A tryptophan sits in a loop of this barstar family protein from Niabella, offering a binder a broad aromatic ring to lean on. Nearby are a helix bearing acidic side chains and another loop with a proline and a tyrosine. Our starting point is a 91-residue minibinder with three helices. Every structure here is predicted, and every verdict on binding is computed from those structures rather than measured.

The target: MNKASPITLNGLNFHDMDGFYTAIYSMMHLYEDWKPAHSLDALNDMLYSGFGKEPVQLVWEHSEKSRTDLGLQATRDFYQHKINQGKPYNINWAAKQLEAVNSREGATLFDIIVEIFHSHPHIELVLL

The starting binder: SREVLLEHLESVIPAALRQIQSAMRARPISEEEAEEIFDEIFARRARSFRRQFDVDDEDIDEMRRFNRALFRYQLRRLMEEEEERRRRRRR

In silico complex, binder last:
Amino acid sequence: MNKASPITLNGLNFHDMDGFYTAIYSMMHLYEDWKPAHSLDALNDMLYSGFGKEPVQLVWEHSEKSRTDLGLQATRDFYQHKINQGKPYNINWAAKQLEAVNSREGATLFDIIVEIFHSHPHIELVLL
Amino acid sequence: SREVLLEHLESVIPAALRQIQSAMRARPISEEEAEEIFDEIFARRARSFRRQFDVDDEDIDEMRRFNRALFRYQLRRLMEEEEERRRRRRR
């Protein structure tokens, strides 16, 4: 395998979503001083070119810690916060997502992030 | 609140500008092509917005107009900077 050096995301360096966004964005080519939002939609948009357009390997070290940190409880809290805030959030949508997570049928935040990376074919995600 | 909506839209412009900048390093990009990149990103975001937020089409249209105006201002800066960079390289 003869390619550019992999980009390493170290799961020991963060323990929540804000830490994850900070870590992943610090490794991207950002436009000037604009800070990307801490949201899954912002992450998705930034992945189109934040690491360039050429094939790149992203190695997520200590990913099992991240799976726990961004797991069921973090995901419940995420949707519960939207429910508690109410408008402008769609409460019915958030409640359905929370119900799915509570029944272990819905994706956790970690799962959602992995799916987002997988939707960008130029990025090879390696979970270690 | 409007603050939550604005936070979720903040990335549209820098994401579009980053994509345009990357593309301009490979070849010249017209304003029309740059606008299409913005439109695609915003359309994707609008679909997500309708799902996650209690907003109607008028809200989306207002947010689109505001963000497009700001995007066009920043796009002009980017295109001027890239043209200057190309002139310096040709020397």

A script chooses the changes, always in the binder. Each mutant is built on, and compared with, the best design so far, which we call the parent.

We begin with p.Arg18Gln/p.Ala23Asn/p.Gln74Asn. In helix 1, Arg18 hydrogen-bonds to the backbone of target His29 and Ser49, while Ala23 has no lasting contact. Gln74, in helix 3, rests on target Trp34. With these changes, predicted binding improves, and the mutant becomes the parent. Gln18 keeps the backbone bonds and reaches target Met46, Asn23 hydrogen-bonds to target Lys53, and Asn74 stays on Trp34. Binder Gln19 also gains a bond to the target's Asp45 backbone. The added polar contacts may help, though no single change can be credited.

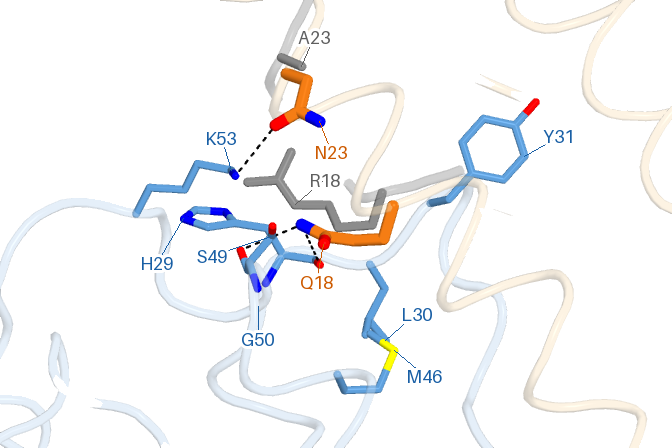
Binder changes p.Arg18Gln/p.Ala23Asn near target His29, Met46, Ser49 and Lys53, with old side chains gray, new ones orange and target residues blue. Dashes in these pictures mark polar contacts in a single prediction; the text goes by what most predictions agree on, which may be fewer bonds.

Next is p.Gln52Lys/p.Phe53Glu. Gln52, in helix 2, hydrogen-bonds to target Asp41, pairs backbones with Asn90 and lies against Trp93. The loop residue Phe53 covers target Pro88 and Tyr89. In this variant, the binder's predicted hold is far weaker. It cannot be placed reliably on the target, so we have no new contacts to read. Putting charges against these rings may be costly.

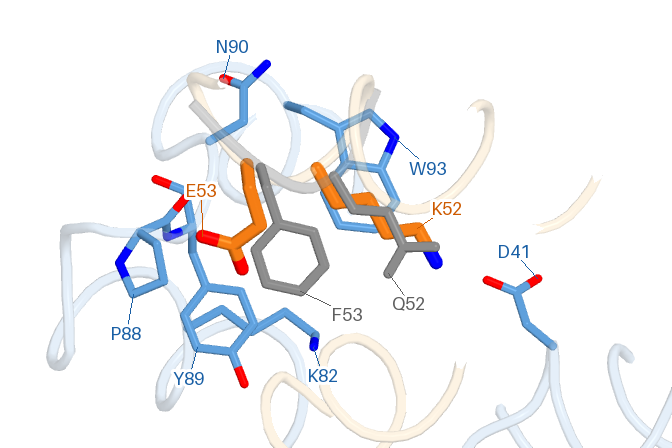
Binder changes p.Gln52Lys/p.Phe53Glu, overlaid on the parent's pose, near target Asp41, Pro88, Tyr89 and Trp93.

In p.Ala15Leu/p.Phe53Leu/p.Asn74Ser, the outgoing residues touch target Asp45, the Pro88–Tyr89 pair and Trp34, respectively. Against the target, the mutant is predicted to perform far worse than the parent. Leu53 keeps its partners and Leu15 adds target Trp34 and Met46, but Ser74 and binder Ile13 both leave Trp34. The bulkier Leu15 may be nudging helix 1 out of position.

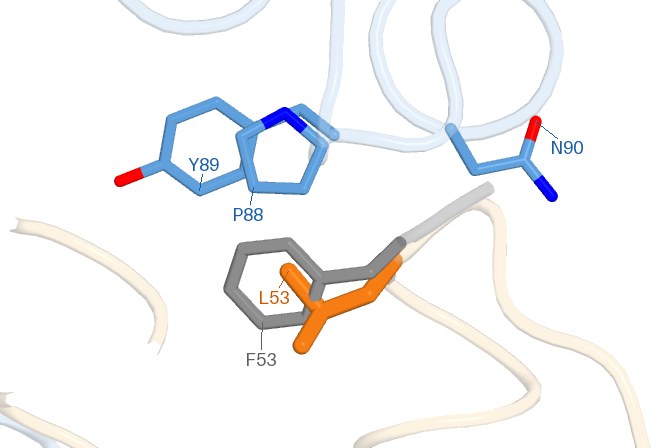
Binder change p.Phe53Leu beside target Pro88, Tyr89 and Asn90.

The change p.Ser48Val replaces a helix 2 serine that hydrogen-bonds to target Asp41. Versus the parent, it is expected to bind worse. Valine still touches Asp41 but has no hydroxyl to offer. Binder Gln52 loses its own bond to that aspartate, and binder Gln19 its bond to the target's Asp45 backbone. A carboxylate generally pays a price for being covered without a polar partner, which probably explains this result.

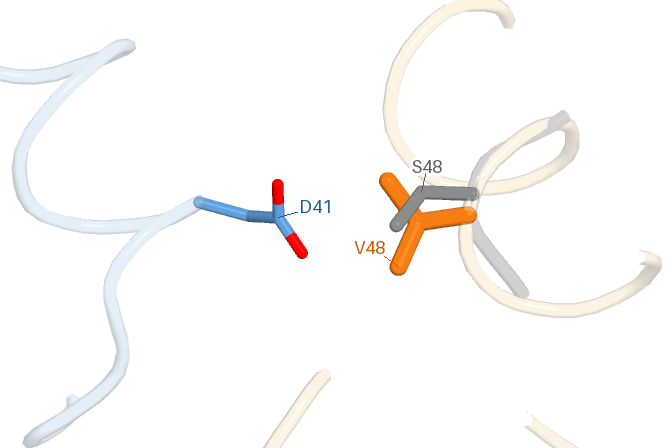
Binder change p.Ser48Val beside target Asp41.

Back on helix 1 comes p.Leu17Val/p.Gln18Asp/p.Ser22Asp. Leu17 spans target Tyr31 and Trp34, Gln18 bonds to the His29 and Ser49 backbone, and Ser22 grazes Ser49 and Lys53. With this trio, modelled binding weakens. Val17 no longer reaches Trp34. Asp18 trades the old bonds for new ones to target Ser49 and the Gly50 backbone, while Asp22 settles against Ser49 and Lys53. Shorter side chains at 17 and 18 may cost more than these contacts return.

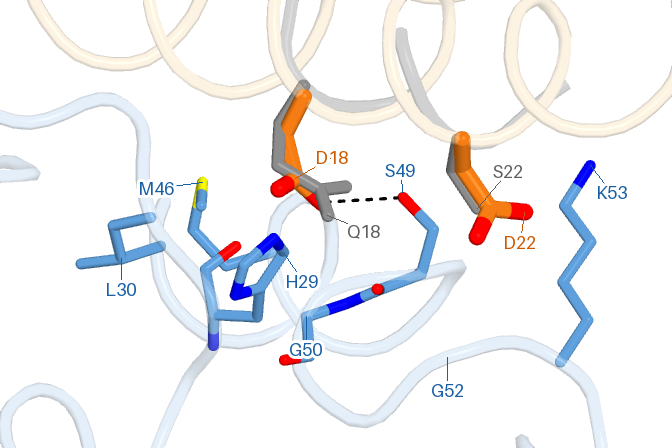
Binder changes p.Gln18Asp/p.Ser22Asp near target His29, Ser49, Gly50 and Lys53.

Now take p.Val4Glu/p.His8Ala/p.Gln18Lys. Val4 sits against target Pro88 and Tyr89, His8 brushes Ser39 and Asp41, and Gln18 makes its backbone bonds. In this mutant, the computed hold on the target is much weaker. Glu4 only skims Pro88, Ala8 has no stable partner, and Lys18 touches target His29 without those bonds. Binder Gln19 and Asn74 lose contacts too, suggesting that the interface loosens broadly.

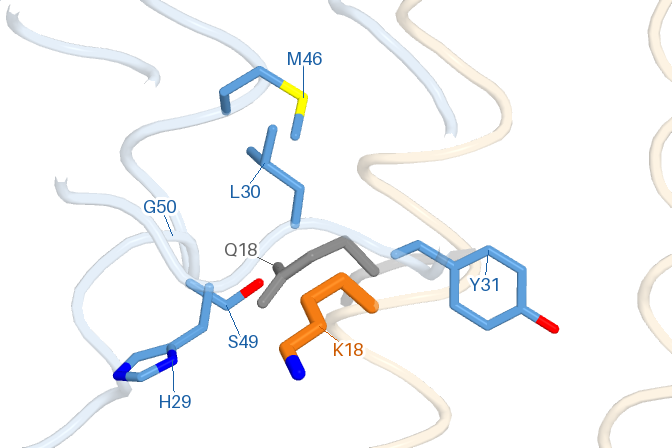
Binder change p.Gln18Lys near target His29, Met46 and Ser49.

With p.Arg51Gln we return to helix 2, where Arg51 lies on target Trp93 and bonds to Asn90 through its own backbone. The variant is predicted to outperform the parent and takes its place. Gln51 preserves both interactions, so the local contacts don't explain the gain. Farther off, binder Glu10 picks up target Ala37 and Ser39 and binder Pro14 meets Lys35, while some other helix 1 contacts fade. The binder may be seated a little differently.

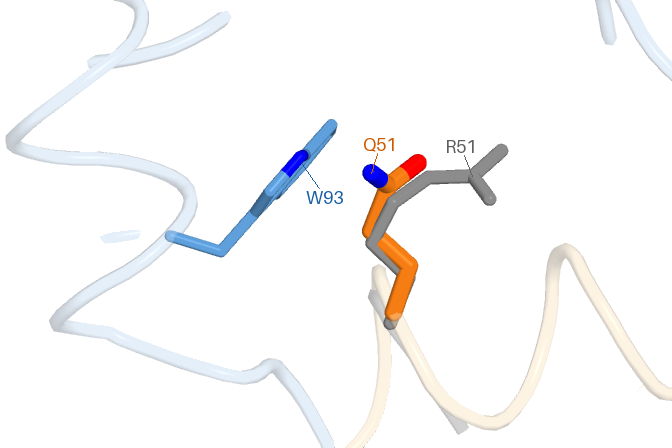
Binder change p.Arg51Gln beside target Trp93.

The pair p.His8Glu/p.Pro14Ala alters helix 1, where His8 now touches target Pro88 and Pro14 rests along Trp34, Lys35 and Pro36. Versus the parent, it is predicted to bind better, and both changes carry forward. Glu8 hydrogen-bonds to target Ser39 as binder Glu10 lets go of it. Ala14 keeps only Trp34, but binder Ser11 gains Pro36 and Ala37. Proline disrupts a helix's backbone hydrogen bonding, so alanine may steady helix 1, although either change could be responsible.

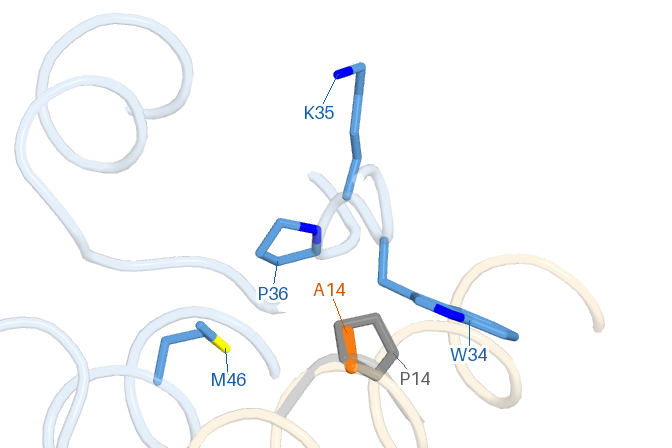
Binder change p.Pro14Ala beside target Trp34, Lys35 and Pro36.

In p.Ser11Val/p.Ser22Thr/p.Gln52Phe, Ser11 starts against target Pro36 and Ala37, Ser22 at the edge of Ser49, and Gln52 on Asn90 and Trp93. With these changes, predicted binding falls sharply. Thr22 remains peripheral, Phe52 keeps the old contacts, and Val11 adds target Ala42 and Met46. Meanwhile binder Leu17 loses Trp34, and binder Gln18 loses Met46 and its Ser49 backbone bond. Extra bulk at 11 may pry its neighbors away.

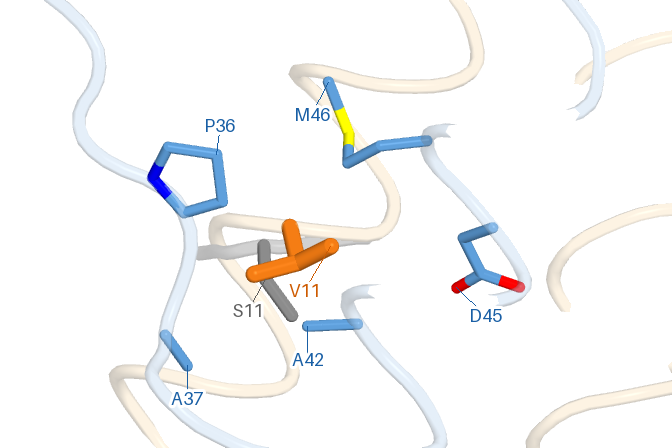
Binder change p.Ser11Val among target Pro36, Ala37, Ala42 and Met46.

On helix 3, p.Leu70Trp replaces a leucine that leans on target Trp34. In this variant, the modelled hold is essentially unchanged. Trp70 meets the same residue, and its larger ring brings no apparent advantage.

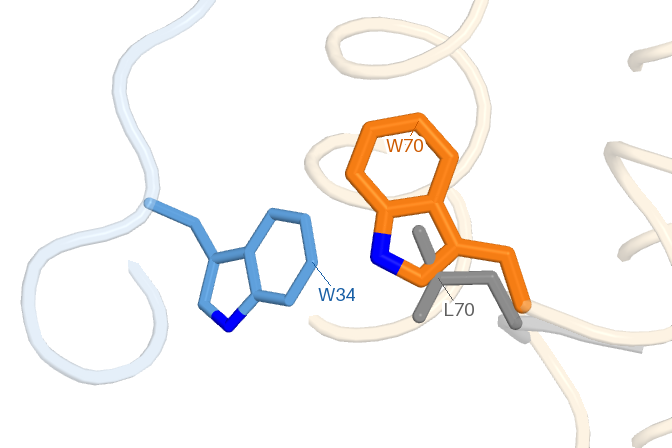
Binder change p.Leu70Trp beside target Trp34.

The change p.Leu70His swaps that same leucine for a small, polar ring. The mutant is expected to perform on par with the parent. His70 also lies on target Trp34, so this position seems tolerant of both size and polarity. Leucine stays.

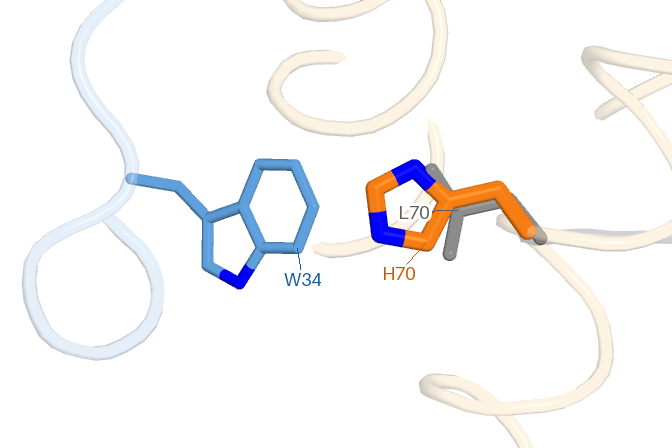
Binder change p.Leu70His beside target Trp34.

At the binder's N-terminus, p.Ser1Lys replaces a serine in passing contact with target Gln85, Lys87 and Pro88. Versus the parent, it is predicted to bind about equally well and is not kept. Lys1 pairs its backbone with that of target Lys87, but a bond at a presumably mobile chain end may be worth little.

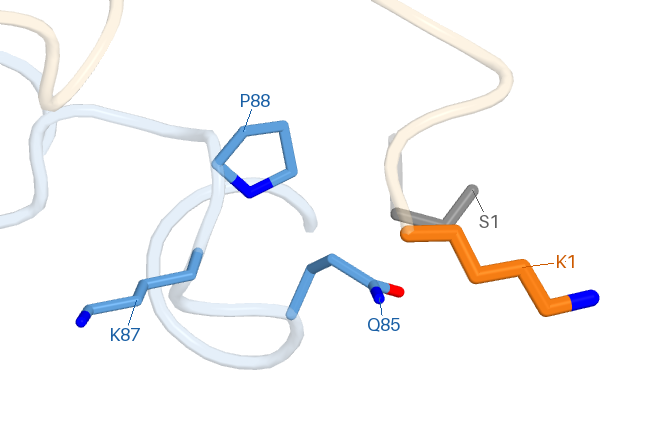
Binder change p.Ser1Lys near target Gln85, Lys87 and Pro88.

Then comes p.Glu8Tyr/p.Gln18Trp/p.Asp54Met. Glu8 bonds to target Ser39, Gln18 to the His29 and Ser49 backbone, and the loop residue Asp54 pairs backbones with Pro88. With these changes, computed binding is far weaker. Tyr8 bonds to target Asp41 instead, and Met54 keeps the pairing while adding Asn90. Trp18 spreads over target His29, Leu30, Tyr31, Met46 and Gly50 without the glutamine's bonds, and binder Gln19 loses its Asp45 bond. Broader coverage seems a poor substitute for those polar links.

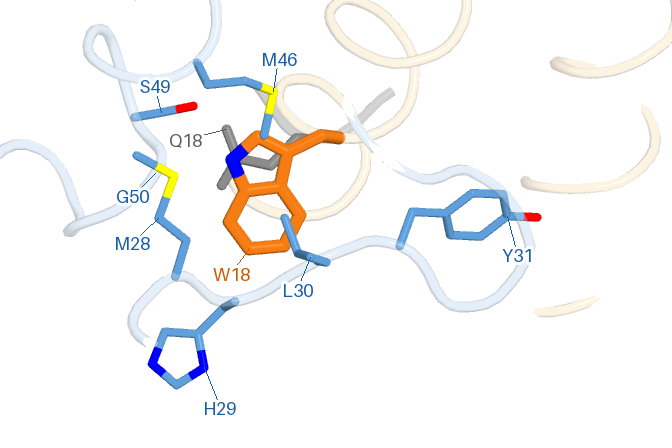
Binder change p.Gln18Trp among target His29, Leu30, Tyr31, Met46 and Gly50.

In p.Leu5Gly/p.Glu7Val/p.Leu17Phe, all on helix 1, Leu5 begins on target Pro88, Glu7 just within reach of Ala37, and Leu17 across Tyr31 and Trp34. The mutant's predicted hold is weaker. Val7 closes on Ala37 and Phe17 keeps both rings, but Gly5 gives up Pro88, and binder Gln18 loses its Ser49 backbone bond. Glycine is a plausible culprit, since it removes a side chain and tends to destabilize helices.

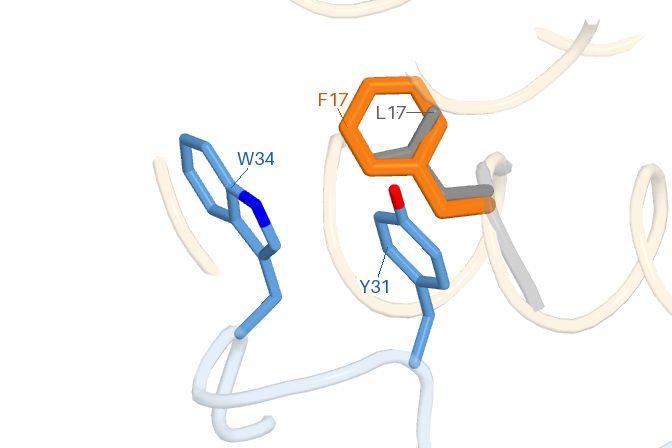
Binder change p.Leu17Phe beside target Tyr31 and Trp34.

Consider p.Ile13Leu/p.Arg44Ala/p.Phe53Asn. Ile13 touches target Trp34, Arg44 in helix 2 forms a salt bridge with target Asp45 and lies along Tyr48, and Phe53 covers Pro88 and Tyr89. This variant is predicted to perform far worse than the parent. No trustworthy binding arrangement emerges. Alanine cannot make the salt bridge, a likely cost, but the other changes could contribute.

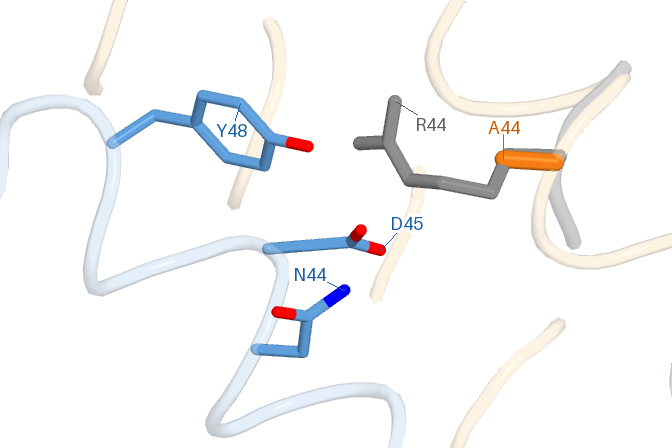
Binder change p.Arg44Ala, overlaid on the parent's pose, near target Asn44, Asp45 and Tyr48.

The set p.Ile13Tyr/p.Gln18Leu/p.Arg45Asn replaces Ile13 on target Trp34, the backbone-bonding Gln18, and Arg45, which lies against target Asp41 and forms a salt bridge with Asp45. Versus the parent, it is expected to bind much worse. Tyr13 only grazes target Asp33 and Trp34, Leu18 makes no hydrogen bonds, and Asn45 offers Asp45 just a neutral one. Binder Gln19, Gln21 and Leu70 also lose contacts, so the cost is probably spread across the site.

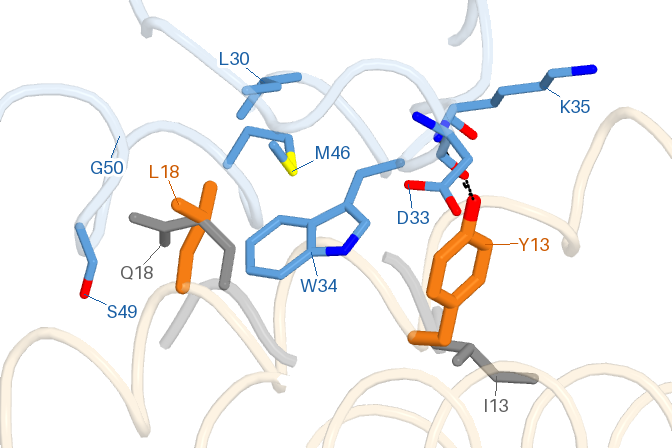
Binder changes p.Gln18Leu/p.Ile13Tyr near target Leu30, Trp34, Met46 and Ser49.

On its own, p.Phe53Ser removes the ring covering target Pro88 and Tyr89. With this change, predicted binding holds steady, and the parent stays. Ser53 makes only glancing contact there, while binder Gln19 gains target Tyr48 and binder Ile41 gains Asp45. The ring appears dispensable, so its loss alone is unlikely to explain the earlier mutants that changed position 53.

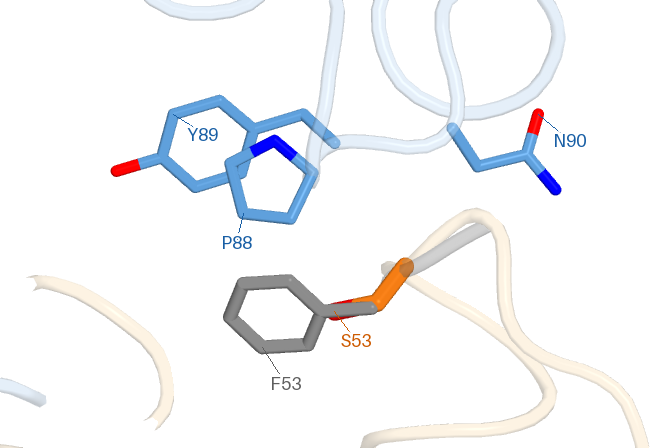
Binder change p.Phe53Ser beside target Pro88, Tyr89 and Asn90.

In p.Gln52Leu/p.Phe53Gln, that phenylalanine changes together with Gln52, which pairs backbones with target Asn90 and rests on Trp93. The binder's modelled hold is far weaker. Both new residues make only faint contact, the Asn90 pairing disappears, and binder Gln51 slips off Trp93. Since serine is tolerated at 53, suspicion falls on losing Gln52, though that change is never tested alone.

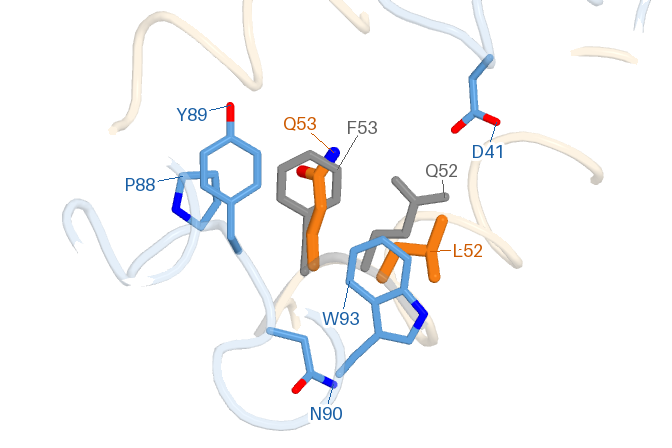
Binder changes p.Gln52Leu/p.Phe53Gln near target Pro88, Tyr89, Asn90 and Trp93.

The best design overall carries p.His8Glu/p.Pro14Ala/p.Arg18Gln/p.Ala23Asn/p.Arg51Gln/p.Gln74Asn. It is predicted to bind far better than the starting binder, and its interface is modelled with confidence.

The final binder: SREVLLEELESVIAAALQQIQSNMRARPISEEEAEEIFDEIFARRARSFRQQFDVDDEDIDEMRRFNRALFRYNLRRLMEEEEERRRRRRR

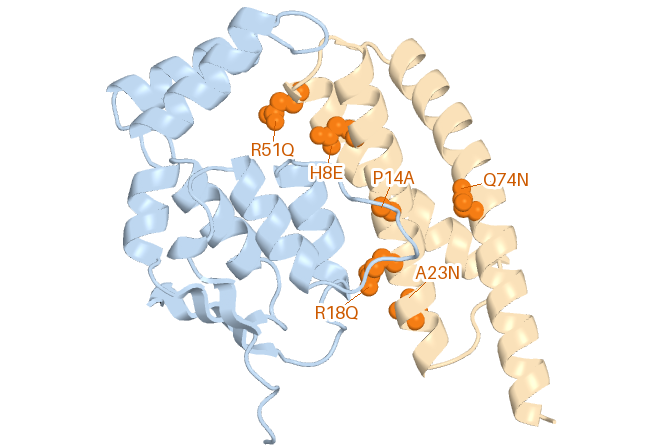
The final complex, with the target pale blue, the binder pale orange and side chains that differ from the start shown as orange spheres.

So what does this target want? At its acidic helix, the predictions favor polar and positive partners: binder Ser48 donating a hydrogen bond to target Asp41, and binder Arg44 and Arg45 pairing with target Asp45. Around target Trp34 and Tyr31, they favor the aliphatic binder residues Ile13 and Leu17, with small side chains at 11, 14 and 15. They also favor glutamine at binder position 18, bonding to the target's His29 and Ser49 backbone, and at 51 and 52, against target Trp93. Binder Glu8 and Asn23 add hydrogen bonds to target Ser39 and Lys53, while Val4 and Leu5 cover target Tyr89 and Pro88.

The predictions argue against putting valine next to target Asp41, crowding helix 1 with bulkier residues, removing either of those arginines, or replacing binder Gln18 or Gln52. Only the first of these warnings rests on an isolated change, so treat the others as inferences. Binder positions 1, 53 and 70 look more forgiving, with none of the single changes there making a clear difference to predicted binding.